# Mutating a minibinder against an ImmA/IrrE family metallo-endopeptidase

The target was an ImmA/IrrE family metallo-endopeptidase from Lactobacillaceae.

Target sequence: MYNTQMNDVVDWLLKLCKNLNIKVTLSPSWLSNWPSRSLASLRLIYYNPNWNPRYELPISLAHEMGHVITESPDYNQLNSEVFNLKVEDAADVIAIQLILKYINLHDLHFETETQLAETFAIPYYMLHDLDLVVKHQEQLKLLTNSTEFSNEGLFSLSM

Starting binder: MSYSDQNLIEQLEQMAEDYTAAQAKPLINMLNDIIDAFEKEGMDPKESKIVKRMKELVEALEEGADEKEIIKLIKKAGKVVASN

Predicted complex (target, then binder):
């Protein structure tokens, strides 16, 4: 179920990549079963817009952006000192924060976390991290003064 | 071996397995993006070897080398990425 909103999320993420100095390589000739991947040390993402199912494109792109962001030297030093949550994969947390930032910027509302996850195709293995981020979002702002996370080396936790 | 090195190796291996002539132009574009990314930051000796192999592959693609030759060059580039 790919729709205009999914297209808007992808476009927003691609603009954010440009602002973060992340190069995205688009190849329409890629086979539909080739996953998107990142070369984080080069700040480069191979984005496969032909991925099937296409409704996974926003979360898959956000996840690869998470790898580029979290593998930056600036991020690992600061973020590991700031989070007091049991998060297993910082890239997944960033991916969730990117989706939640889109939701907040566009004033989208959901009745349940399950509805949110289904809408953005957030995979089952990320649901624990989604729950942590949603429940602790205000605490993260208060505890971290999250305005110190910037697009140029730190990621803001404020939405 | 870094996460980025492993991803690049897997990408090159999948391309070698699935390559057809229709993918020549997209592959040239992708390789040039990678080459540009390496050259922006100054290169260590391993990275210089990787770029050299990628430039050889780009040249062969531009000259219309046959699929067997292109697959061989893709694998050669992958070996340099995998090497220490």
């Amino acid at each position: 179920m790919y729709n205009t909103q999914m297209n808007d999320v992808v476009d927003w993420l691609l603009k954010l990549c440009k602002n973060l100095n992340i190069k995205v390589t688009l190849s329409p000739s890629w086979l539909s079963n080739w996953p998107s991947r990142s070369l984080a040390s080069l700040r480069l993402i191979y984005y496969n817009p032909n991925w099937n199912p296409r409704y996974e494109l926003p979360i898959s792109l956000a996840h690869e952006m998470g790898h580029v962001i979290t593998e930056s030297p600036d991020y690992n030093q600061l973020n590991s000192e700031v989070f007091n949550l049991k998060v297993e994969d910082a890239a997944d947390v960033i991916a969730i924060q990117l989706i939640l930032k889109y939701i907040n910027l566009h004033d989208l509302h959901f009745e349940t976390e399950t509805q949110l996850a289904e809408t953005f195709a957030i995979p089952y293995y990320m649901l624990h991290d989604l729950d942590l981020v949603v429940k602790h979002q205000e605490q993260l702002k208060l505890l971290t003064n999250s305005t110190e996370f910037s697009n140029e080396g730190l990621f803001s936790l404020s939405m | 071996m870094s996460y980025s090195d492993q991803n690049l190796i897997e990408q090159l291996e999948q391309m070698a397995e699935d390559y057809t002539a229709a993918q020549a132009k997209p592959l040239i574009n992708m390789l040039n993006d990678i080459i540009d990314a390496f050259e922006k930051e100054g290169m260590d000796p391993k990275e210089s070897k990787i770029v050299k192999r990628m430039k050889e592959l780009v040249e062969a693609l531009e000259e219309g080398a046959d699929e067997k030759e292109i697959i061989k060059l893709i694998k050669k580039a992958g070996k340099v990425v995998a090497s220490n």

All structures were computed, so every binding effect is a prediction rather than a measurement.

## 1. E41R

Bearing E41R, the binder was predicted to bind more strongly than the starting design. Glu41, on binder helix 2, had made no steady contact, whereas Arg41 hydrogen-bonded to target Ser41 and lay against target Leu42. Its longer side chain probably supplied both reach and a packing surface, although contacts elsewhere also changed. This variant became the incumbent.

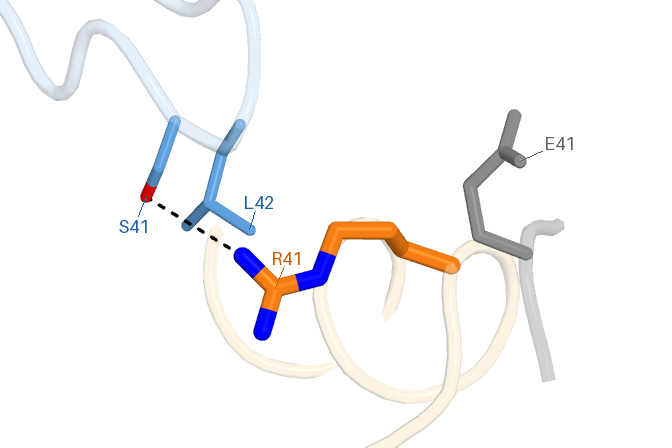
E41R beside target Ser41 and Leu42, with the old side chain in gray, the new one in orange and target residues in blue. Only one of the repeated predictions is pictured each time, with dashes for its possible hydrogen bonds; the discussion ignores those that don't recur across predictions.

## 2. Q14N

According to the prediction, Q14N made the binder worse at holding the target. Gln14, on helix 1, had rested against target Trp34, which the shorter asparagine scarcely reached. Binder Asp18 also lost Trp34, and hydrogen bonds to target Ser38 and Thr25 disappeared. Length seemed to matter here, and Gln14 stayed.

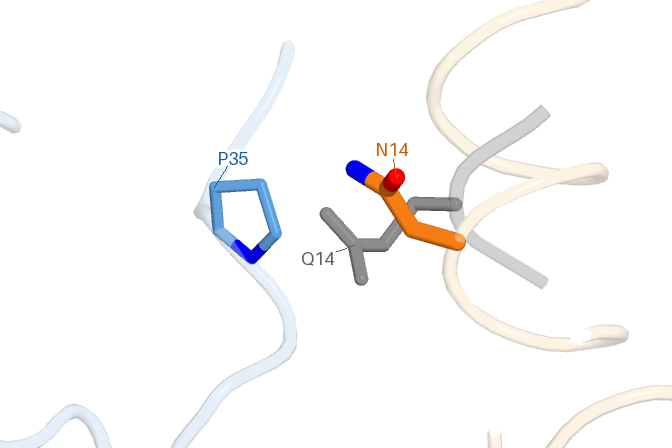
Q14N near target Pro35, with the old binder superimposed on the new pose.

## 3. I34L

Predicted binding of the I34L variant was weaker than the incumbent's. Ile34, on helix 2, had sat against target Leu39 and Tyr46, but the variant could not be placed reliably. Since leucine is similarly hydrophobic, the patch may have preferred isoleucine's branching. Ile34 was kept.

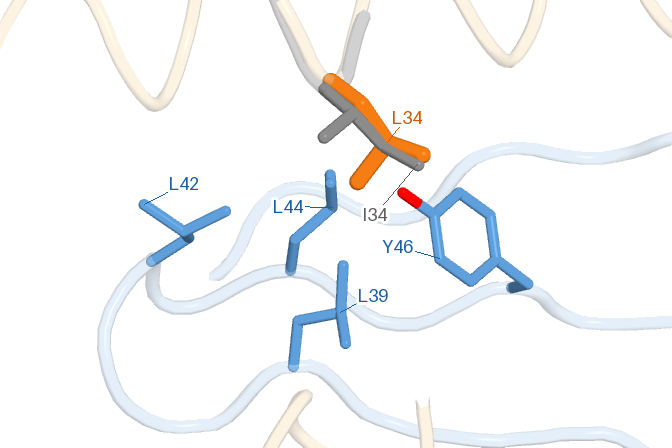
I34L overlaid on the earlier pose, with target Leu39, Leu42, Leu44 and Tyr46.

## 4. R41K

R41K brought essentially no change in modeled binding. Lysine gave up the hydrogen bond to target Ser41 but still leaned on target Leu42. That bond therefore looked dispensable when a long, positive side chain maintained the packing. The incumbent retained Arg41.

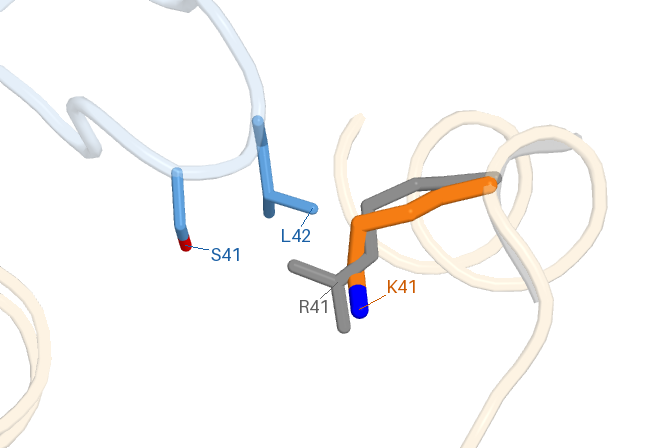
R41K beside target Ser41 and Leu42.

## 5. Y3R/L8P/M15I/M30S

Y3R/L8P/M15I/M30S was computed to be highly unfavorable and was dropped. Binder Tyr3 had contacted target His67, Leu8 had grazed target Leu39, Met15 had met target Trp34, and Met30 had covered target Trp30 and Tyr46. No dependable binding arrangement emerged for the variant. Proline plausibly disrupted helix 1, but its effect could not be separated from the others.

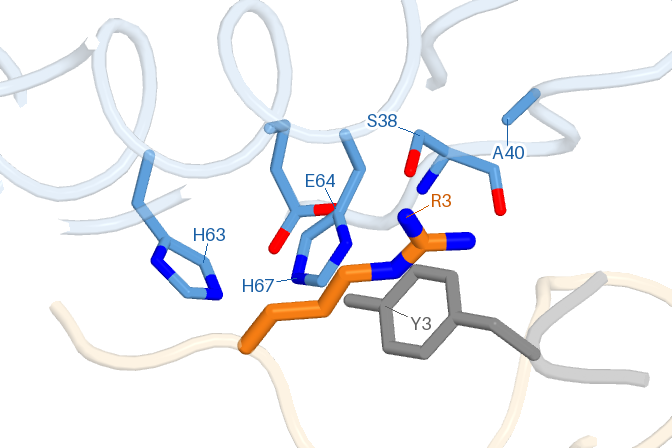
Y3R overlaid on the earlier pose, with target Ser38, Ala40, His63, Glu64 and His67.

## 6. Y3W

With Y3W, the binder was expected to bind about as strongly as before. Tyr3, near the start of helix 1, had both packed against and hydrogen-bonded to target His67. Tryptophan preserved only the packing, suggesting that a broad side chain was sufficient. The incumbent stood.

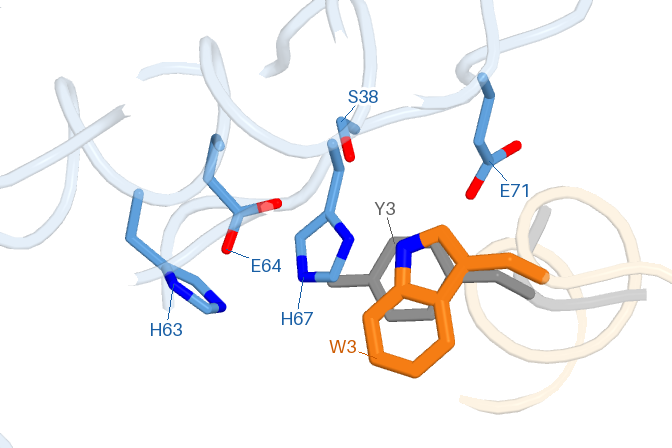
Y3W among target Ser38, His63, Glu64, His67 and Glu71.

## 7. Y3K/N7L/I34P/F38L

In the prediction, Y3K/N7L/I34P/F38L left the binder far worse at holding the target. The mutations replaced Tyr3 at target His67, Asn7 at the target Ser38 backbone, and Ile34 and Phe38 on the target's Leu39, Leu42 and Tyr46 patch. The new placement was too uncertain to interpret. Leucine's side chain cannot hydrogen-bond as Asn7 had, and proline may have distorted helix 2, but neither cause was isolated. The set was discarded.

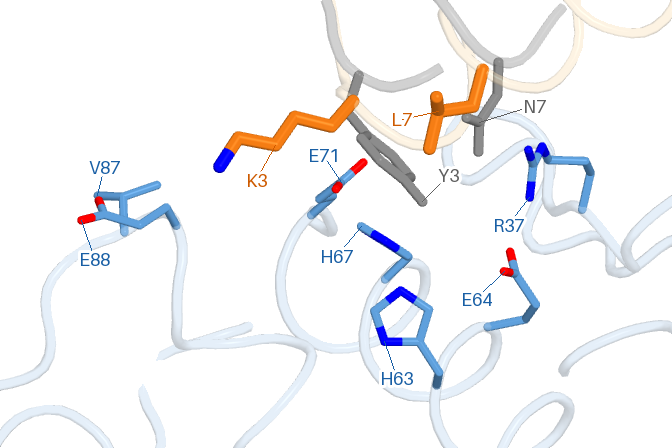
Y3K/N7L with target Arg37, His63, Glu64, His67, Glu71, Val87 and Glu88.

## 8. Q11E

For the Q11E variant, computed binding fell below the incumbent's. Gln11, on helix 1, had hydrogen-bonded to and lain against target Arg37. Glutamate kept the packing but formed no salt bridge, despite the opposite charges. The binder shifted, gaining hydrogen bonds to target Glu71 while losing those to target His67 and the Ser38 and Ser41 backbone. That exchange may have been the cost, and Q11E was set aside.

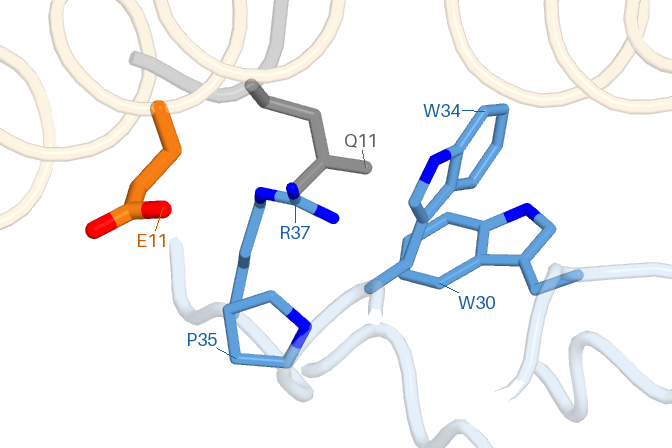
Q11E near target Trp30, Trp34, Pro35 and Arg37.

## 9. Y3R/S4D/Q11V/N29E

Y3R/S4D/Q11V/N29E gave a much better predicted binder and became the incumbent. Arg3 preserved the contacts with target His67, adding a hydrogen bond to target Ser38 and salt bridges to target Glu64 and Glu88. Asp4 kept serine's hydrogen bonds to the target backbone at Ala40 and Ser41 and bonded further to Ser41, despite the like charge of nearby target Glu71.

Val11 gave up glutamine's hydrogen bond but nestled against target Arg37 and Tyr46. Binder position 29, on helix 2, had no steady contact before or after. The helix 1 changes seemed the likelier contributors, though no single mutation could be credited.

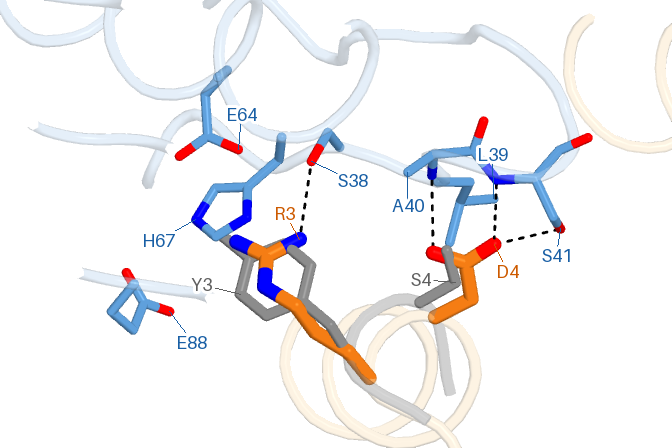
Y3R/S4D with target Ser38, Leu39, Ala40, Ser41, Glu64, His67 and Glu88.

## 10. D33E

D33E had no clear effect on predicted binding. Asp33, on helix 2, had touched target Lys23 and hydrogen-bonded to target Thr25, while glutamate formed a salt bridge with Lys23 instead. Elsewhere, binder Ala37 reached target Leu44 and Arg3 lost its bridge to target Glu88. The exchanges apparently balanced, and Asp33 remained.

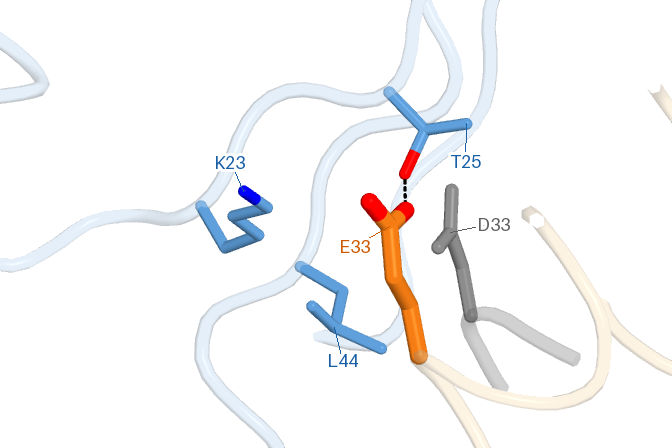
D33E beside target Lys23, Thr25 and Leu44.

## 11. R3F

Carrying R3F, the binder showed roughly unchanged strength in the model. Phenylalanine lost all of arginine's hydrogen bonds and salt bridges, and settled against target Ala40 and His67. As with tyrosine and tryptophan, covering His67 seemed to count for more than any particular polar bond. Arg3 was retained.

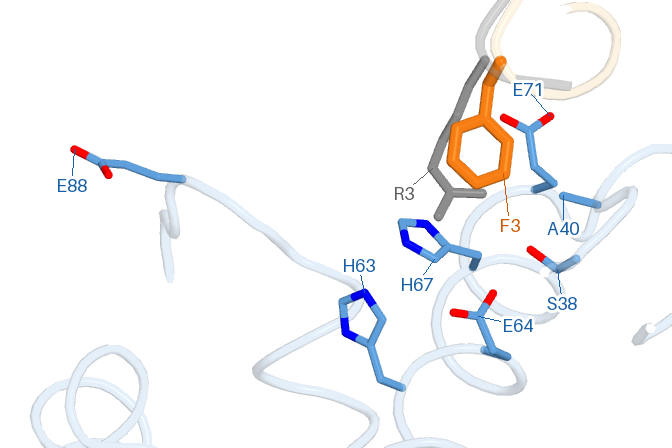
R3F among target Ser38, Ala40, His63, Glu64, His67, Glu71 and Glu88.

## 12. L8E

The prediction was that L8E made the binder far worse at holding the target. Leu8, on helix 1, had rested on target Leu39, and the variant had no trustworthy placement. Pressing a carboxylate against a hydrophobic surface probably cost hydration without offering a partner in return. Leu8 stayed.

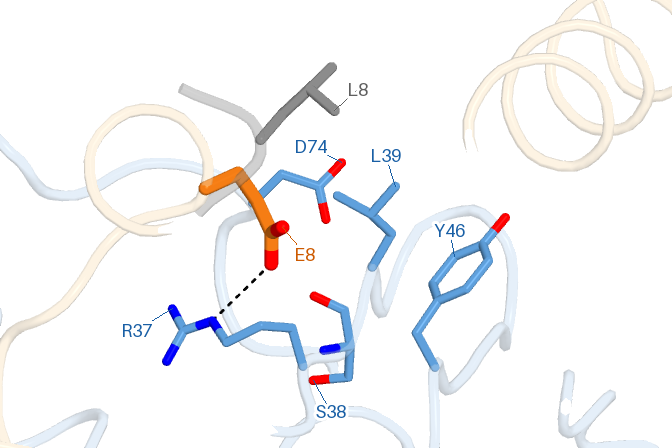
L8E with target Arg37, Ser38, Leu39, Tyr46 and Asp74.

## 13. D33T

Modeled binding of the D33T variant was on par with the incumbent's. Threonine lost the hydrogen bond to target Thr25, stayed against target Lys23 and added contact with target Leu44. Neither that bond nor a negative charge appeared essential here. The incumbent was unchanged.

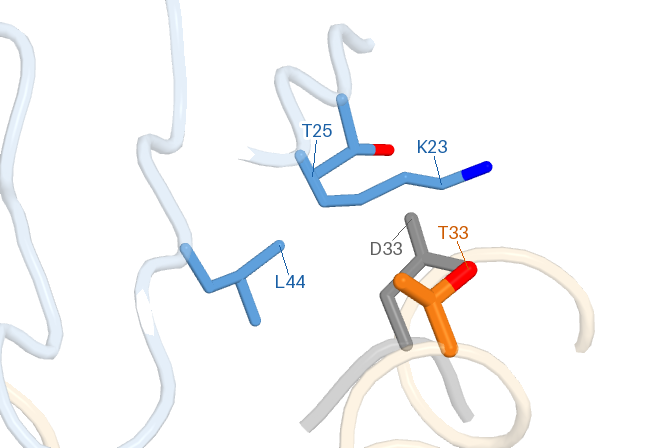
D33T beside target Lys23, Thr25 and Leu44.

## 14. M15H

M15H yielded a better predicted binder and was carried forward. Met15, on helix 1, had packed against target Trp34 alone, whereas histidine engaged target Trp30 as well. Its flat ring may have suited this aromatic pair. New hydrogen bonds also linked binder Asn7, Gln23 and the Met30 backbone to target Arg37, Ser29 and Tyr46, respectively. Meanwhile, Arg3 lost its bridge to target Glu88, and Val11 left target Tyr46.

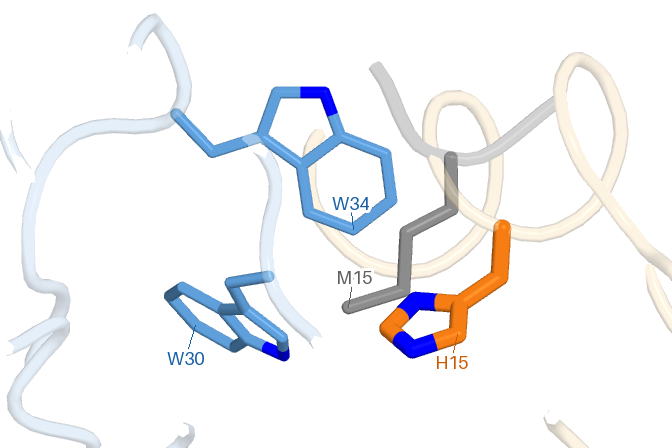
M15H beside target Trp30 and Trp34.

## 15. A22G/I34L/F38M/M54A

A22G/I34L/F38M/M54A was strongly unfavorable in the prediction and was not adopted. Binder Ile34 and Phe38 had covered target Leu39 and Leu42, while Ala22 on helix 2 and Met54 on helix 3 had made no steady target contact. The variant's position on the target was unresolved. I34L had already hurt on its own, and the other mutations may have further loosened the interface or the binder's fold.

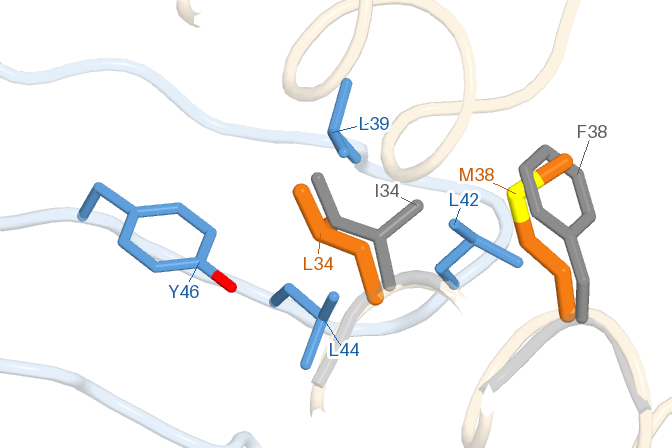
I34L/F38M overlaid on the earlier pose, with target Leu39, Leu42, Leu44 and Tyr46.

## 16. D4A

Bearing D4A, the binder was predicted to bind far less strongly. Asp4 had fitted against target Leu39 and Ala40 and hydrogen-bonded to Ser41 and the Ala40 and Ser41 backbone. Alanine only brushed this segment, and binder Asn7 and Gln23 lost their bonds to target Arg37 and Ser29. This pointed to position 4 as a polar anchor that a methyl group could not replace. Asp4 was kept.

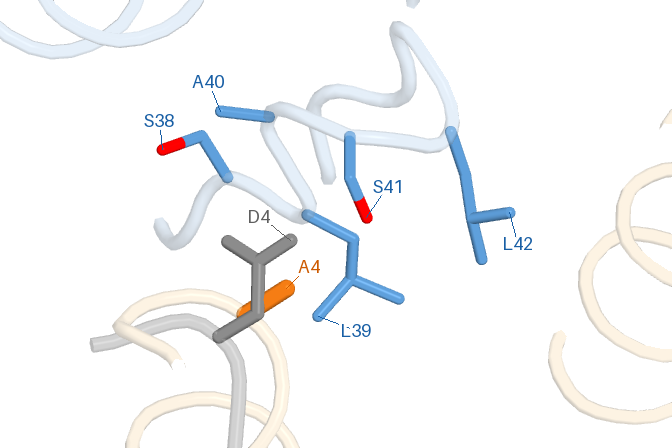
D4A with target Ser38, Leu39, Ala40, Ser41 and Leu42.

## 17. R41Q

According to the model, R41Q weakened the binder's hold on the target. Glutamine only skimmed target Ser41 and Leu42, both of which arginine had engaged. Together with the glutamate and lysine results, this suggested a need for enough reach to pack on Leu42, perhaps helped by positive charge. Arg41 remained.

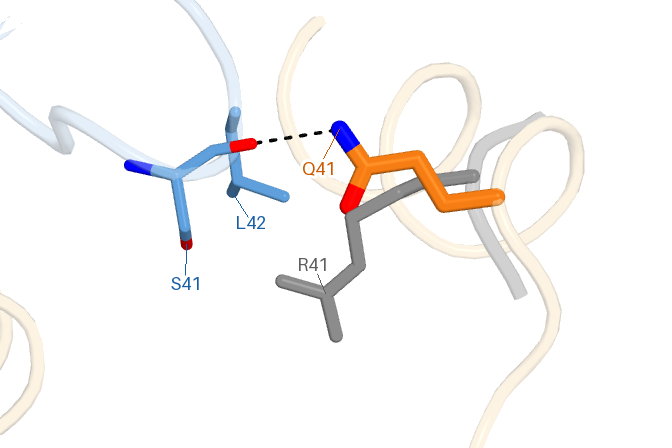
R41Q beside target Ser41 and Leu42.

## 18. R3L/D4E/D18G/A37V

R3L/D4E/D18G/A37V produced a much worse predicted binder and was rejected. Besides replacing Arg3 at target His67 and the Asp4 anchor, it removed Asp18 from target Leu31 and Trp34 and enlarged Ala37 beside target Leu42 and Leu44. No reliable complex was available to explain the loss. An overlong anchor, a glycine-loosened helix and crowding at position 37 were all possible.

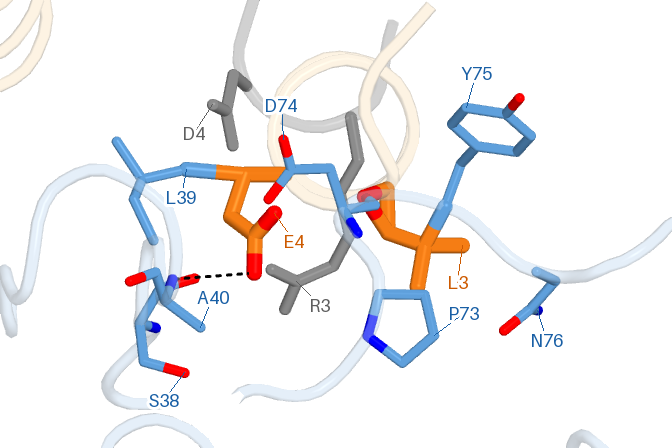
R3L/D4E with target Ser38, Leu39, Ala40, Pro73, Asp74, Tyr75 and Asn76.

## The best design and what the predictions favored

The best design carried Y3R/S4D/Q11V/M15H/N29E/E41R. It was predicted to bind far better than the starting design, with a confidently modeled interface.

Final binder: MSRDDQNLIEVLEQHAEDYTAAQAKPLIEMLNDIIDAFEKRGMDPKESKIVKRMKELVEALEEGADEKEIIKLIKKAGKVVASN

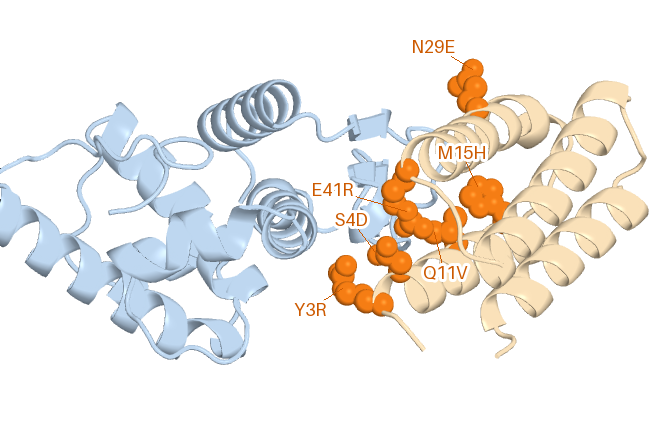
The final complex, with the target in pale blue, the binder in pale orange and side chains that differ from the start as orange spheres.

On binder helix 1, the predictions favored a short hydrogen-bond acceptor at position 4, facing the target backbone at Ala40 and Ser41. Aspartate filled that role, although it was never compared with serine in isolation. They also favored hydrophobic Leu8 against target Leu39, glutamine's reach at position 14 toward target Trp34, and a histidine ring at position 15 against target Trp30 and Trp34. Binder Asn7, Glu10 and Val11 surrounded target Arg37, but their individual contributions were not established.

On helix 2, the preference was for isoleucine at position 34 against target Leu39, and arginine or lysine at position 41 against target Leu42, which binder Ala37 and Phe38 also covered. Binder position 33 accepted aspartate, glutamate or threonine. Position 3 on helix 1 was similarly tolerant, taking arginine or an aromatic ring against target His67.

The predictions argued against alanine at binder position 4, glutamate at 8, 11 or 41, shorter side chains at 14 or 41, and leucine at 34. Variants that put proline or glycine into a helix also fared very poorly, though always in the company of other mutations.